# Designing a minibinder against an Aquimarina TerB family protein

The target was a TerB family tellurite resistance protein from Aquimarina, possibly just one domain of it.

Target sequence: MDYTHKEKLSLLSEMIELAKSDNELKNSELAFISLVAASLGITKDEVVNLIDNPVKKVILNSEFERIVQLHRLILVMNIDEQTNLKEIIAIKNVGLRMGLPPQAIDEVFQEMMKHKDRIIPTNVLMQIFKKFHN

Starting binder, 76 residues: MKKKEKEEKESLFEIFVEILAGSSDDLDKKVVKYLKEVLKEFKSGLTPEELKRLYRFMIQFFDQLSYSDLLKKFEQ

Computed backbone of the complex, before any changes:
Amino acid sequence: MDYTHKEKLSLLSEMIELAKSDNELKNSELAFISLVAASLGITKDEVVNLIDNPVKKVILNSEFERIVQLHRLILVMNIDEQTNLKEIIAIKNVGLRMGLPPQAIDEVFQEMMKHKDRIIPTNVLMQIFKKFHN
Amino acid sequence: MKKKEKEEKESLFEIFVEILAGSSDDLDKKVVKYLKEVLKEFKSGLTPEELKRLYRFMIQFFDQLSYSDLLKKFEQ
Repeated sequence: MDYTHKEKLSLLSEMIELAKSDNELKNSELAFISLVAASLGITKDEVVNLIDNPVKKVILNSEFERIVQLHRLILVMNIDEQTNLKEIIAIKNVGLRMGLPPQAIDEVFQEMMKHKDRIIPTNVLMQIFKKFHN
Repeated sequence: MKKKEKEEKESLFEIFVEILAGSSDDLDKKVVKYLKEVLKEFKSGLTPEELKRLYRFMIQFFDQLSYSDLLKKFEQ
């Protein structure tokens, strides 16, 4: 799926703001975000600029891509091995503002706690959201 | 001790680089090269366990891009 440049910066800015919400940006969080950015063709200098200059949120048209962004945020939350209630609430609010079903979001958080490192597999994530299609 | 840690980090790095190379059909060669450069910057600042965790998380991210065969190789 091809994102516009503004969409890519918006996605990364959202990840950075989540990572900063519980204190300073940790090296493991910055490393993960930087590698995601690299996969999207976003430069290191652009990532560094986003740390102090967050950009306006752009909501993706595709539900699949909105679910993928929710997954990225969950990975950022869990990479430092601590579950933070403030981050869980922030991610739930992001998902709701993207128009994702609240019950599916709650099931995702319940399911991730069952997995090693709280890494929910992408296929399980998609299966959860499929239950609320109708 | 540090030699073994350095050797472990290099082994993990090579496995992850191989996964990135396998995804190059879906990614521009410039992007693959840039991913390696970014990863090199963080490698020395992370422990082997942090690097292993980072790579597990990145593999989950790449799973969305249909890299399942490479994921199986990594988990072996």

The site was mostly helical. Binder helix 2 lay along the target's Ala31, Leu35 and Ala38, while helix 3 reached its Phe32, Leu75, Ile79 and Asp117. All structures and changes in binding were predicted by computation, and none was checked by measurement.

A script introduced each set of mutations into the incumbent, the best binder so far, against which the new design was judged.

## 1. p.Ser68Ile and p.Leu71Tyr

With p.Ser68Ile and p.Leu71Tyr, the modelled interface improved. Neither helix 3 position had engaged the target consistently. Now Ile68 met the target's Phe64 and Val68, and Tyr71 also lay against Phe64. Covering this hydrophobic patch probably helped, and the design became the incumbent.

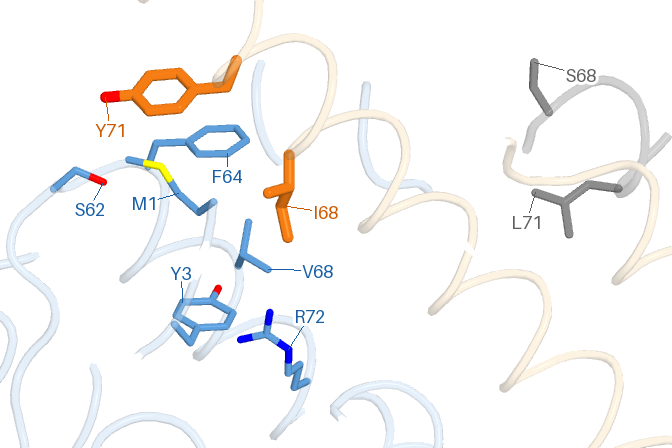
p.Ser68Ile and p.Leu71Tyr near target Phe64 and Val68, with old side chains gray, new ones orange and target residues blue. Only one of the repeated predictions is pictured each time, with dashes for its possible hydrogen bonds; the text counts only contacts that most of the models share.

## 2. p.Phe42Tyr and p.Arg53Ile

Predicted binding was greatly reduced by p.Phe42Tyr and p.Arg53Ile. In helix 3, Arg53 had hydrogen-bonded to the backbone of target Asn78, Ile79 and Asp117, and formed a salt bridge with Asp117. Isoleucine, unable to do either, touched only Ile79. Tyr42 in helix 2 gained a hydrogen bond to target Ser34, but that did not rescue the pair.

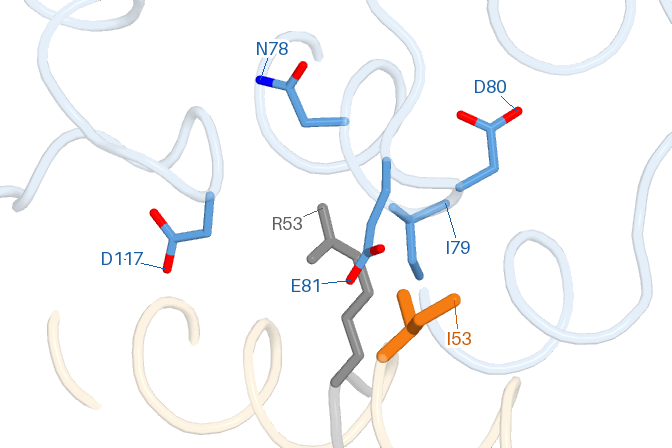
p.Arg53Ile beside target Asn78, Ile79 and Asp117.

## 3. p.Gly45Val and p.Phe61Leu

The binder carrying p.Gly45Val and p.Phe61Leu was more likely to bind, by the model. At the end of helix 2, valine rested against target Asn27, which glycine had only grazed. In helix 3, Leu61 kept target Val36 and exchanged Arg72 for Leu35, plausibly a better hydrophobic match. Both mutations were carried forward, although the Arg53 salt bridge to target Asp117 had disappeared.

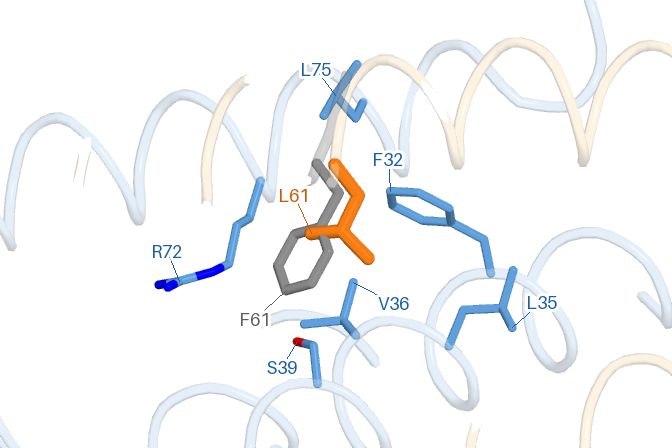
p.Phe61Leu among target Leu35, Val36 and Arg72.

## 4. p.Val38Leu and p.Phe42Met

Together, p.Val38Leu and p.Phe42Met were expected to hurt badly. Leu38 in helix 2 kept valine's partners, target Ser34 and Leu35. Met42 retained target Ala31 but traded Leu30 and Lys44 for Leu35. A flexible chain may have replaced the flat ring poorly, or the larger leucine may have crowded the helix.

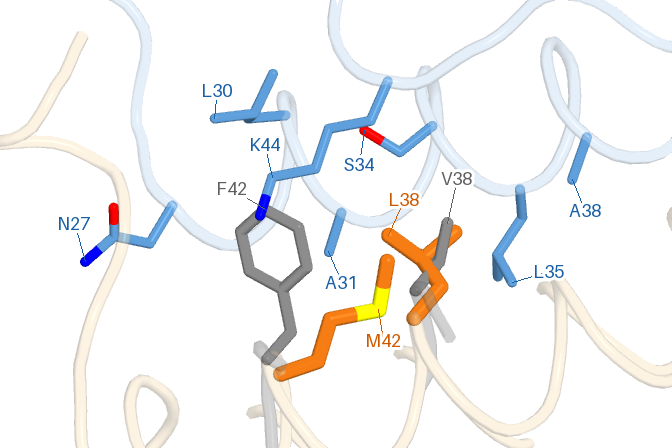
p.Val38Leu and p.Phe42Met facing target Leu30, Ala31, Ser34 and Leu35.

## 5. p.Arg56Tyr and p.Leu65Val

The modelled interface deteriorated with p.Arg56Tyr and p.Leu65Val, both in helix 3. Tyr56 settled against target Asp117 and Ile119, which arginine had only brushed, but the shorter Val65 lost leucine's contact with target Ser39. That lost reach, or the removal of a positive charge near Asp117, could have been responsible.

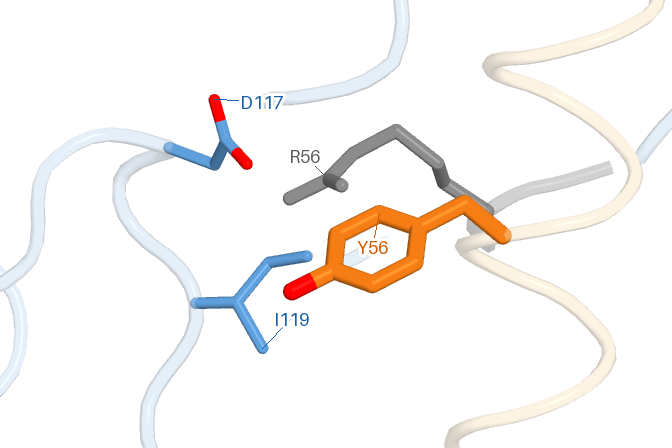
p.Arg56Tyr beside target Asp117 and Ile119.

## 6. p.Leu46Tyr and p.Arg53Tyr

After p.Leu46Tyr and p.Arg53Tyr, the binder was far less likely to bind, by the model. Leu46, in the loop between helices 2 and 3, had touched target Asn27 and Ser28, while Arg53 had bonded to the backbone around target Ile79. The new complex could not be placed reliably, so its contacts offered no explanation.

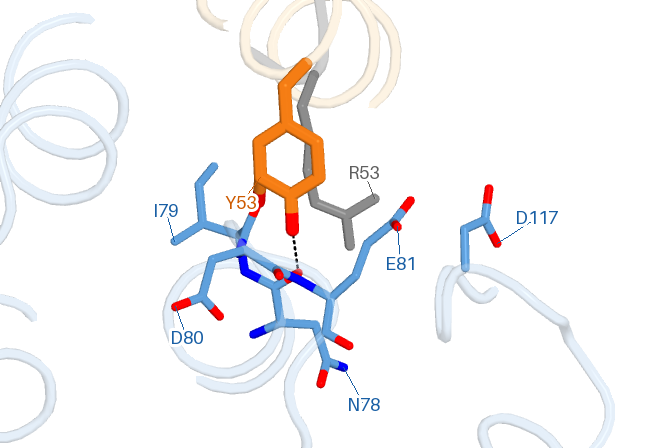
p.Arg53Tyr with target Asn78, Ile79 and Asp117.

## 7. p.Lys30His and p.Val38Glu

Predicted binding fell sharply with p.Lys30His and p.Val38Glu. Position 30 in helix 2 had little target contact before or after. Val38, however, had sat against target Ser34 and Leu35, which glutamate only skimmed. Placing a charge beside that leucine was the likelier cause, since a carboxylate is costly to remove from water.

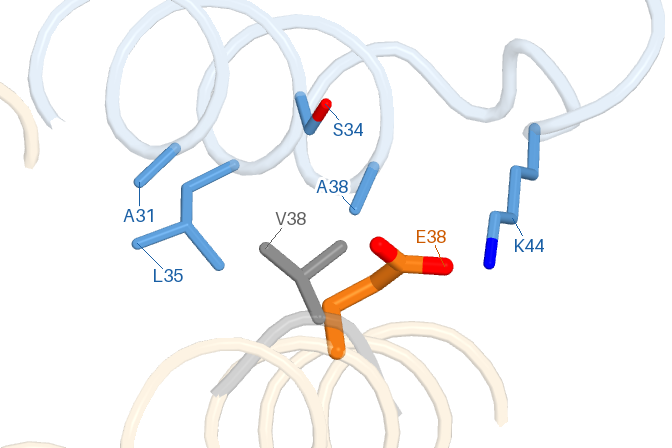
p.Val38Glu opposite target Ser34, Leu35 and Lys44.

## 8. p.Tyr34Phe and p.Leu35Val

The helix 2 mutations p.Tyr34Phe and p.Leu35Val left predicted binding essentially unchanged. Phe34 kept target Ala38 and Gly41 but lost Ile42 and Thr43, and Val35 only just reached the target's Leu35 and Ala38. Either the lost contacts mattered little or the returning salt bridge from Arg53 to target Asp117 compensated. The incumbent stayed.

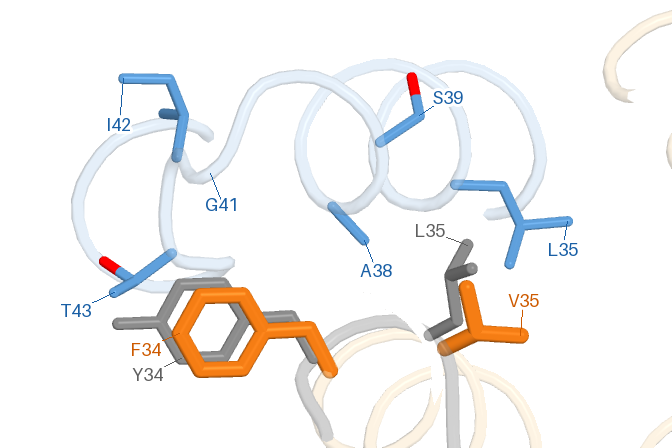
p.Tyr34Phe and p.Leu35Val near target Leu35, Ala38 and Gly41.

## 9. p.Tyr34Lys and p.Phe57Gln

Combining p.Tyr34Lys and p.Phe57Gln was expected neither to help nor to hurt. Lys34 gave up nearly all of tyrosine's contacts. In helix 3, Gln57 lost target Ile119 but stayed against Phe32, Asn78 and Ile79, and hydrogen-bonded to the Leu75 backbone. That bond may have offset losing the ring. Neither mutation was retained.

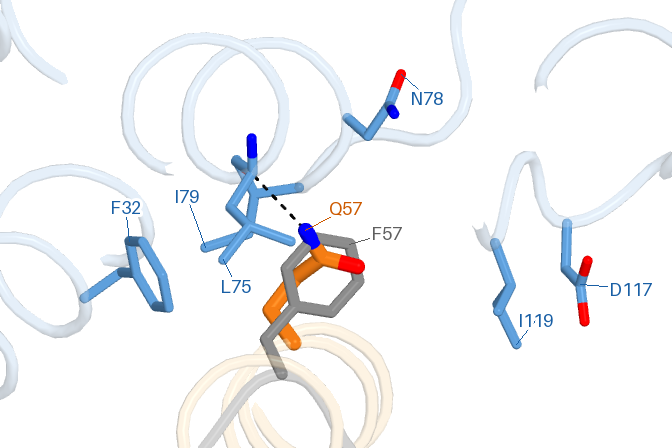
p.Phe57Gln among target Phe32, Leu75, Ile79 and Ile119.

## 10. p.Phe57Gln and p.Tyr71Glu

With p.Phe57Gln and p.Tyr71Glu, the modelled interface deteriorated severely. Gln57 again bonded to the target's Leu75 backbone, and Glu71 still touched its Phe64. Because Gln57 had been tolerated in design 9, suspicion fell on the glutamate, which offered a charge to a hydrophobic ring.

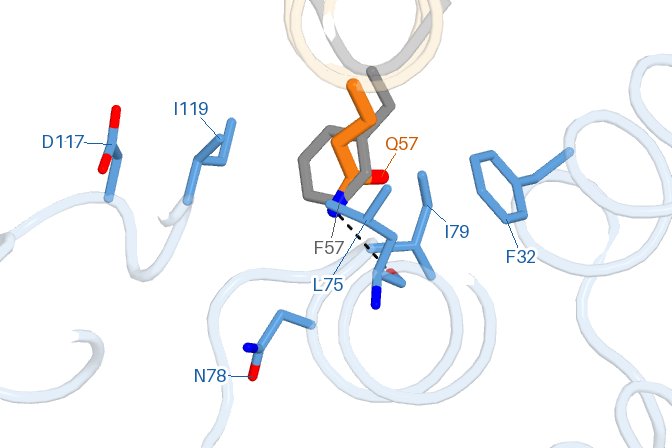
p.Phe57Gln with target Phe32, Leu75 and Ile79.

## 11. p.Leu65Phe and p.Tyr67Phe

Predicted binding was reduced by p.Leu65Phe and p.Tyr67Phe. Phe65 left target Ser39 for Met1. Further along helix 3, Phe67 kept target Thr122 and Asn123 but lost Phe64 and Met126. As in design 5, replacing Leu65 removed its Ser39 contact, suggesting that leucine's shape suited this spot.

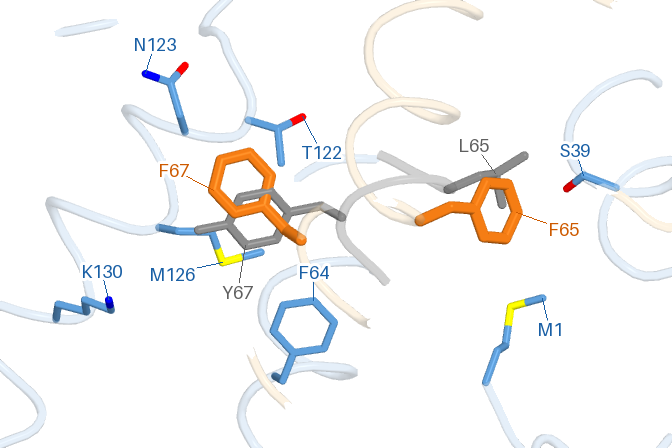
p.Leu65Phe and p.Tyr67Phe near target Met1, Ser39, Phe64 and Thr122.

## 12. p.Phe42Tyr and p.Leu61Gln

The pair p.Phe42Tyr and p.Leu61Gln was expected to hurt greatly. Tyr42 kept target Leu30 and Ala31 but lost Lys44. Gln61 abandoned target Leu35 and Val36 for Phe32, Leu75 and a hydrogen bond to Arg72. Both mutations put polar groups beside hydrophobic surface, and either could have been costly.

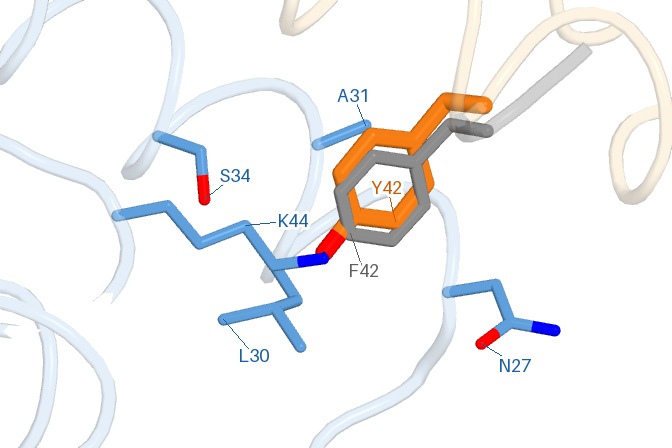
p.Phe42Tyr facing target Leu30, Ala31 and Lys44.

## 13. p.Tyr34Lys and p.Leu35Phe

Predicted binding was improved by p.Tyr34Lys and p.Leu35Phe. Lys34 retained only target Ala38, whereas the larger Phe35 covered target Leu35 and Ala38 and extended to Ser39. Arg53 also regained its salt bridge to target Asp117. Lys34 had appeared in the neutral design 9, so the ring was the likelier contributor, though it was not tested alone. This design became the incumbent.

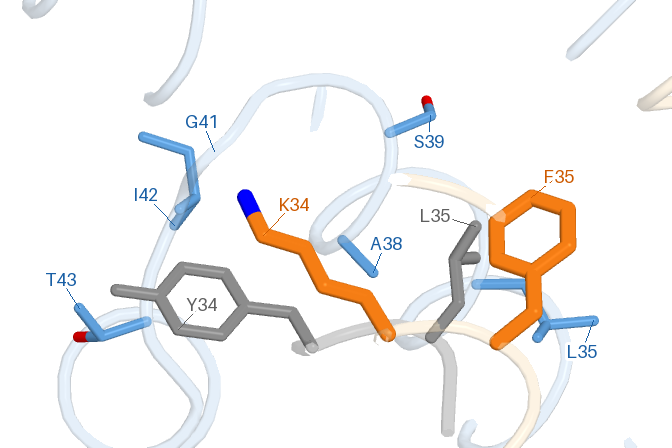
p.Tyr34Lys and p.Leu35Phe against target Leu35, Ala38 and Ser39.

## 14. p.Lys30Glu and p.Glu41Asp

The modelled interface held steady with p.Lys30Glu and p.Glu41Asp. Position 30 remained clear of the target, and the shorter Asp41 in helix 2 preserved the salt bridge to target Lys44. Either acid apparently served, and the incumbent remained.

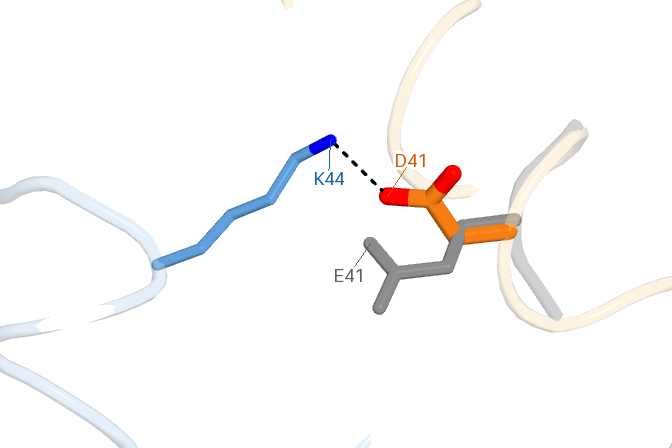
p.Glu41Asp beside target Lys44.

## 15. p.Glu41Asp and p.Gln60Gly

With p.Glu41Asp and p.Gln60Gly, the binder was about as likely to bind, by the model, and was not adopted. Asp41 again paired with target Lys44. Glycine in helix 3 surrendered glutamine's hydrogen bond to target Thr122 and its contacts with His71 and Leu75. The contacts did not explain why this cost so little.

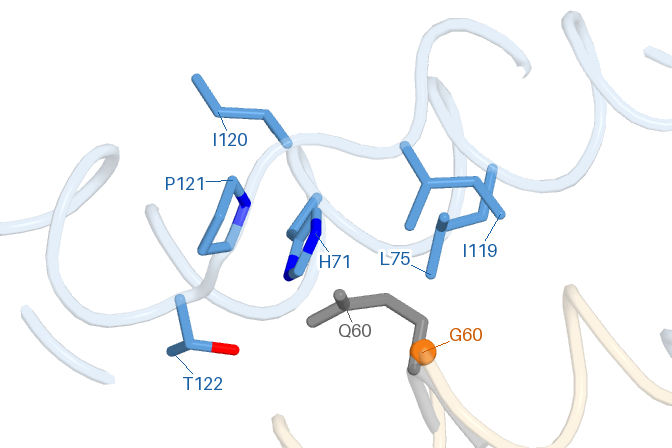
p.Gln60Gly near target His71, Leu75, Ile119 and Thr122.

## 16. p.Glu41Leu and p.Leu61Ala

Predicted binding dropped steeply with p.Glu41Leu and p.Leu61Ala. Uncharged Leu41 could not form the salt bridge to target Lys44, and the small Ala61 touched target Phe32 instead of Leu35 and Val36. Charge pairing and hydrophobic filling were lost together, so their costs could not be separated.

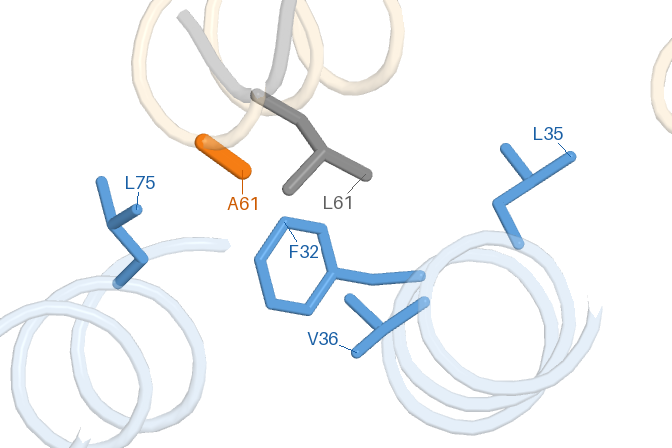
p.Leu61Ala among target Phe32, Leu35 and Val36.

## 17. p.Tyr67Phe and p.Asp69Glu

Introducing p.Tyr67Phe and p.Asp69Glu left predicted binding about the same, and the incumbent stood. Phe67 kept tyrosine's partners, target Phe64, Thr122, Asn123 and Met126, while neither acid at position 69 engaged the target. The hydroxyl seemed dispensable, pointing to p.Leu65Phe as the problem in design 11.

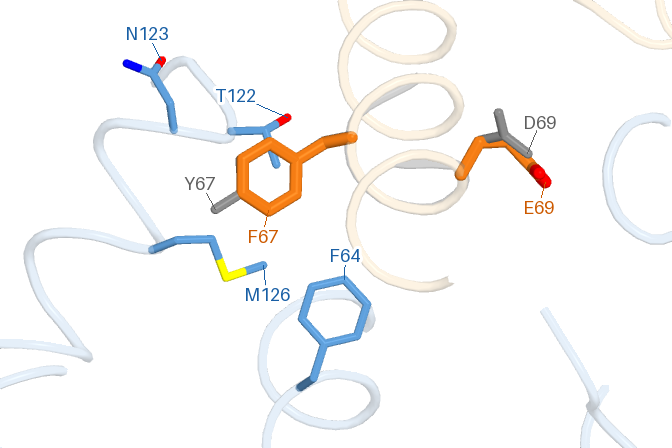
p.Tyr67Phe and p.Asp69Glu with target Phe64, Thr122, Asn123 and Met126.

## 18. p.Glu49Lys and p.Tyr67Phe

No clear change in binding was predicted for p.Glu49Lys and p.Tyr67Phe. Phe67 again preserved its contacts. Previously unengaged, position 49 in helix 3 now formed a salt bridge to target Glu81, but Arg53 lost its own to target Asp117. The exchange may have cancelled out, and the incumbent was kept.

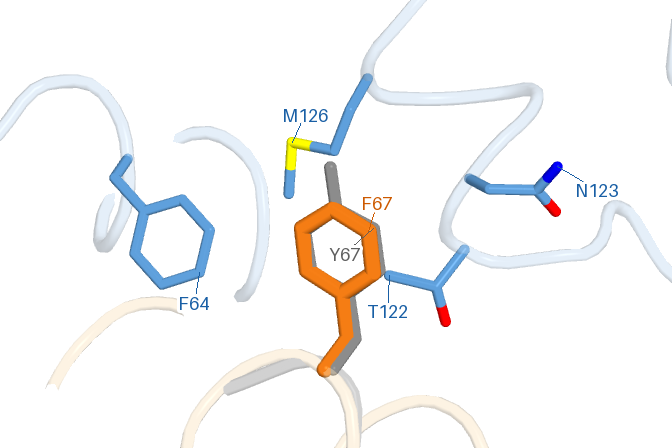
p.Tyr67Phe beside target Phe64, Thr122 and Met126.

## The resulting binder

Design 13 was the best overall, with a confidently modelled interface and predicted binding far better than at the start. It carried p.Tyr34Lys, p.Leu35Phe, p.Gly45Val, p.Phe61Leu, p.Ser68Ile and p.Leu71Tyr.

Final sequence: MKKKEKEEKESLFEIFVEILAGSSDDLDKKVVKKFKEVLKEFKSVLTPEELKRLYRFMIQLFDQLSYIDLYKKFEQ

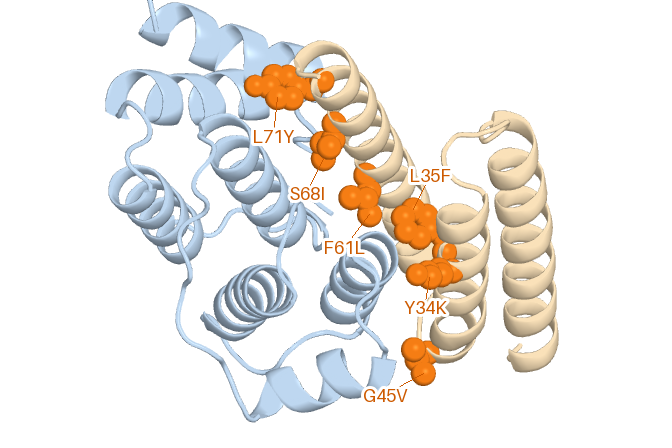
The final complex, with the target pale blue, the binder pale orange and side chains that differ from the start as orange spheres.

## What the target wanted

Because mutations came in pairs, the preferences at single positions were inferences. The predictions chiefly favored hydrophobic coverage of two target patches. Around target Ala31, Leu35, Val36 and Ser39, they favored binder Phe35, Val38, Phe42, Leu61 and Leu65, with Val45 reaching target Asn27 nearby. Around target Phe64 and Val68, they favored binder Ile68 and Tyr71, plus either aromatic ring tried at position 67.

Among polar contacts, the predictions favored binder Arg53 against the target's Asn78 and Ile79 backbone, and an acid at binder position 41 facing target Lys44. Binder positions 30, 34, 57, 60 and 69 tolerated change in at least one design.

The predictions argued against acids at binder positions 38 and 71, a polar or very small side chain at 61, and the replacements tried for Phe42, Arg53 and Leu65.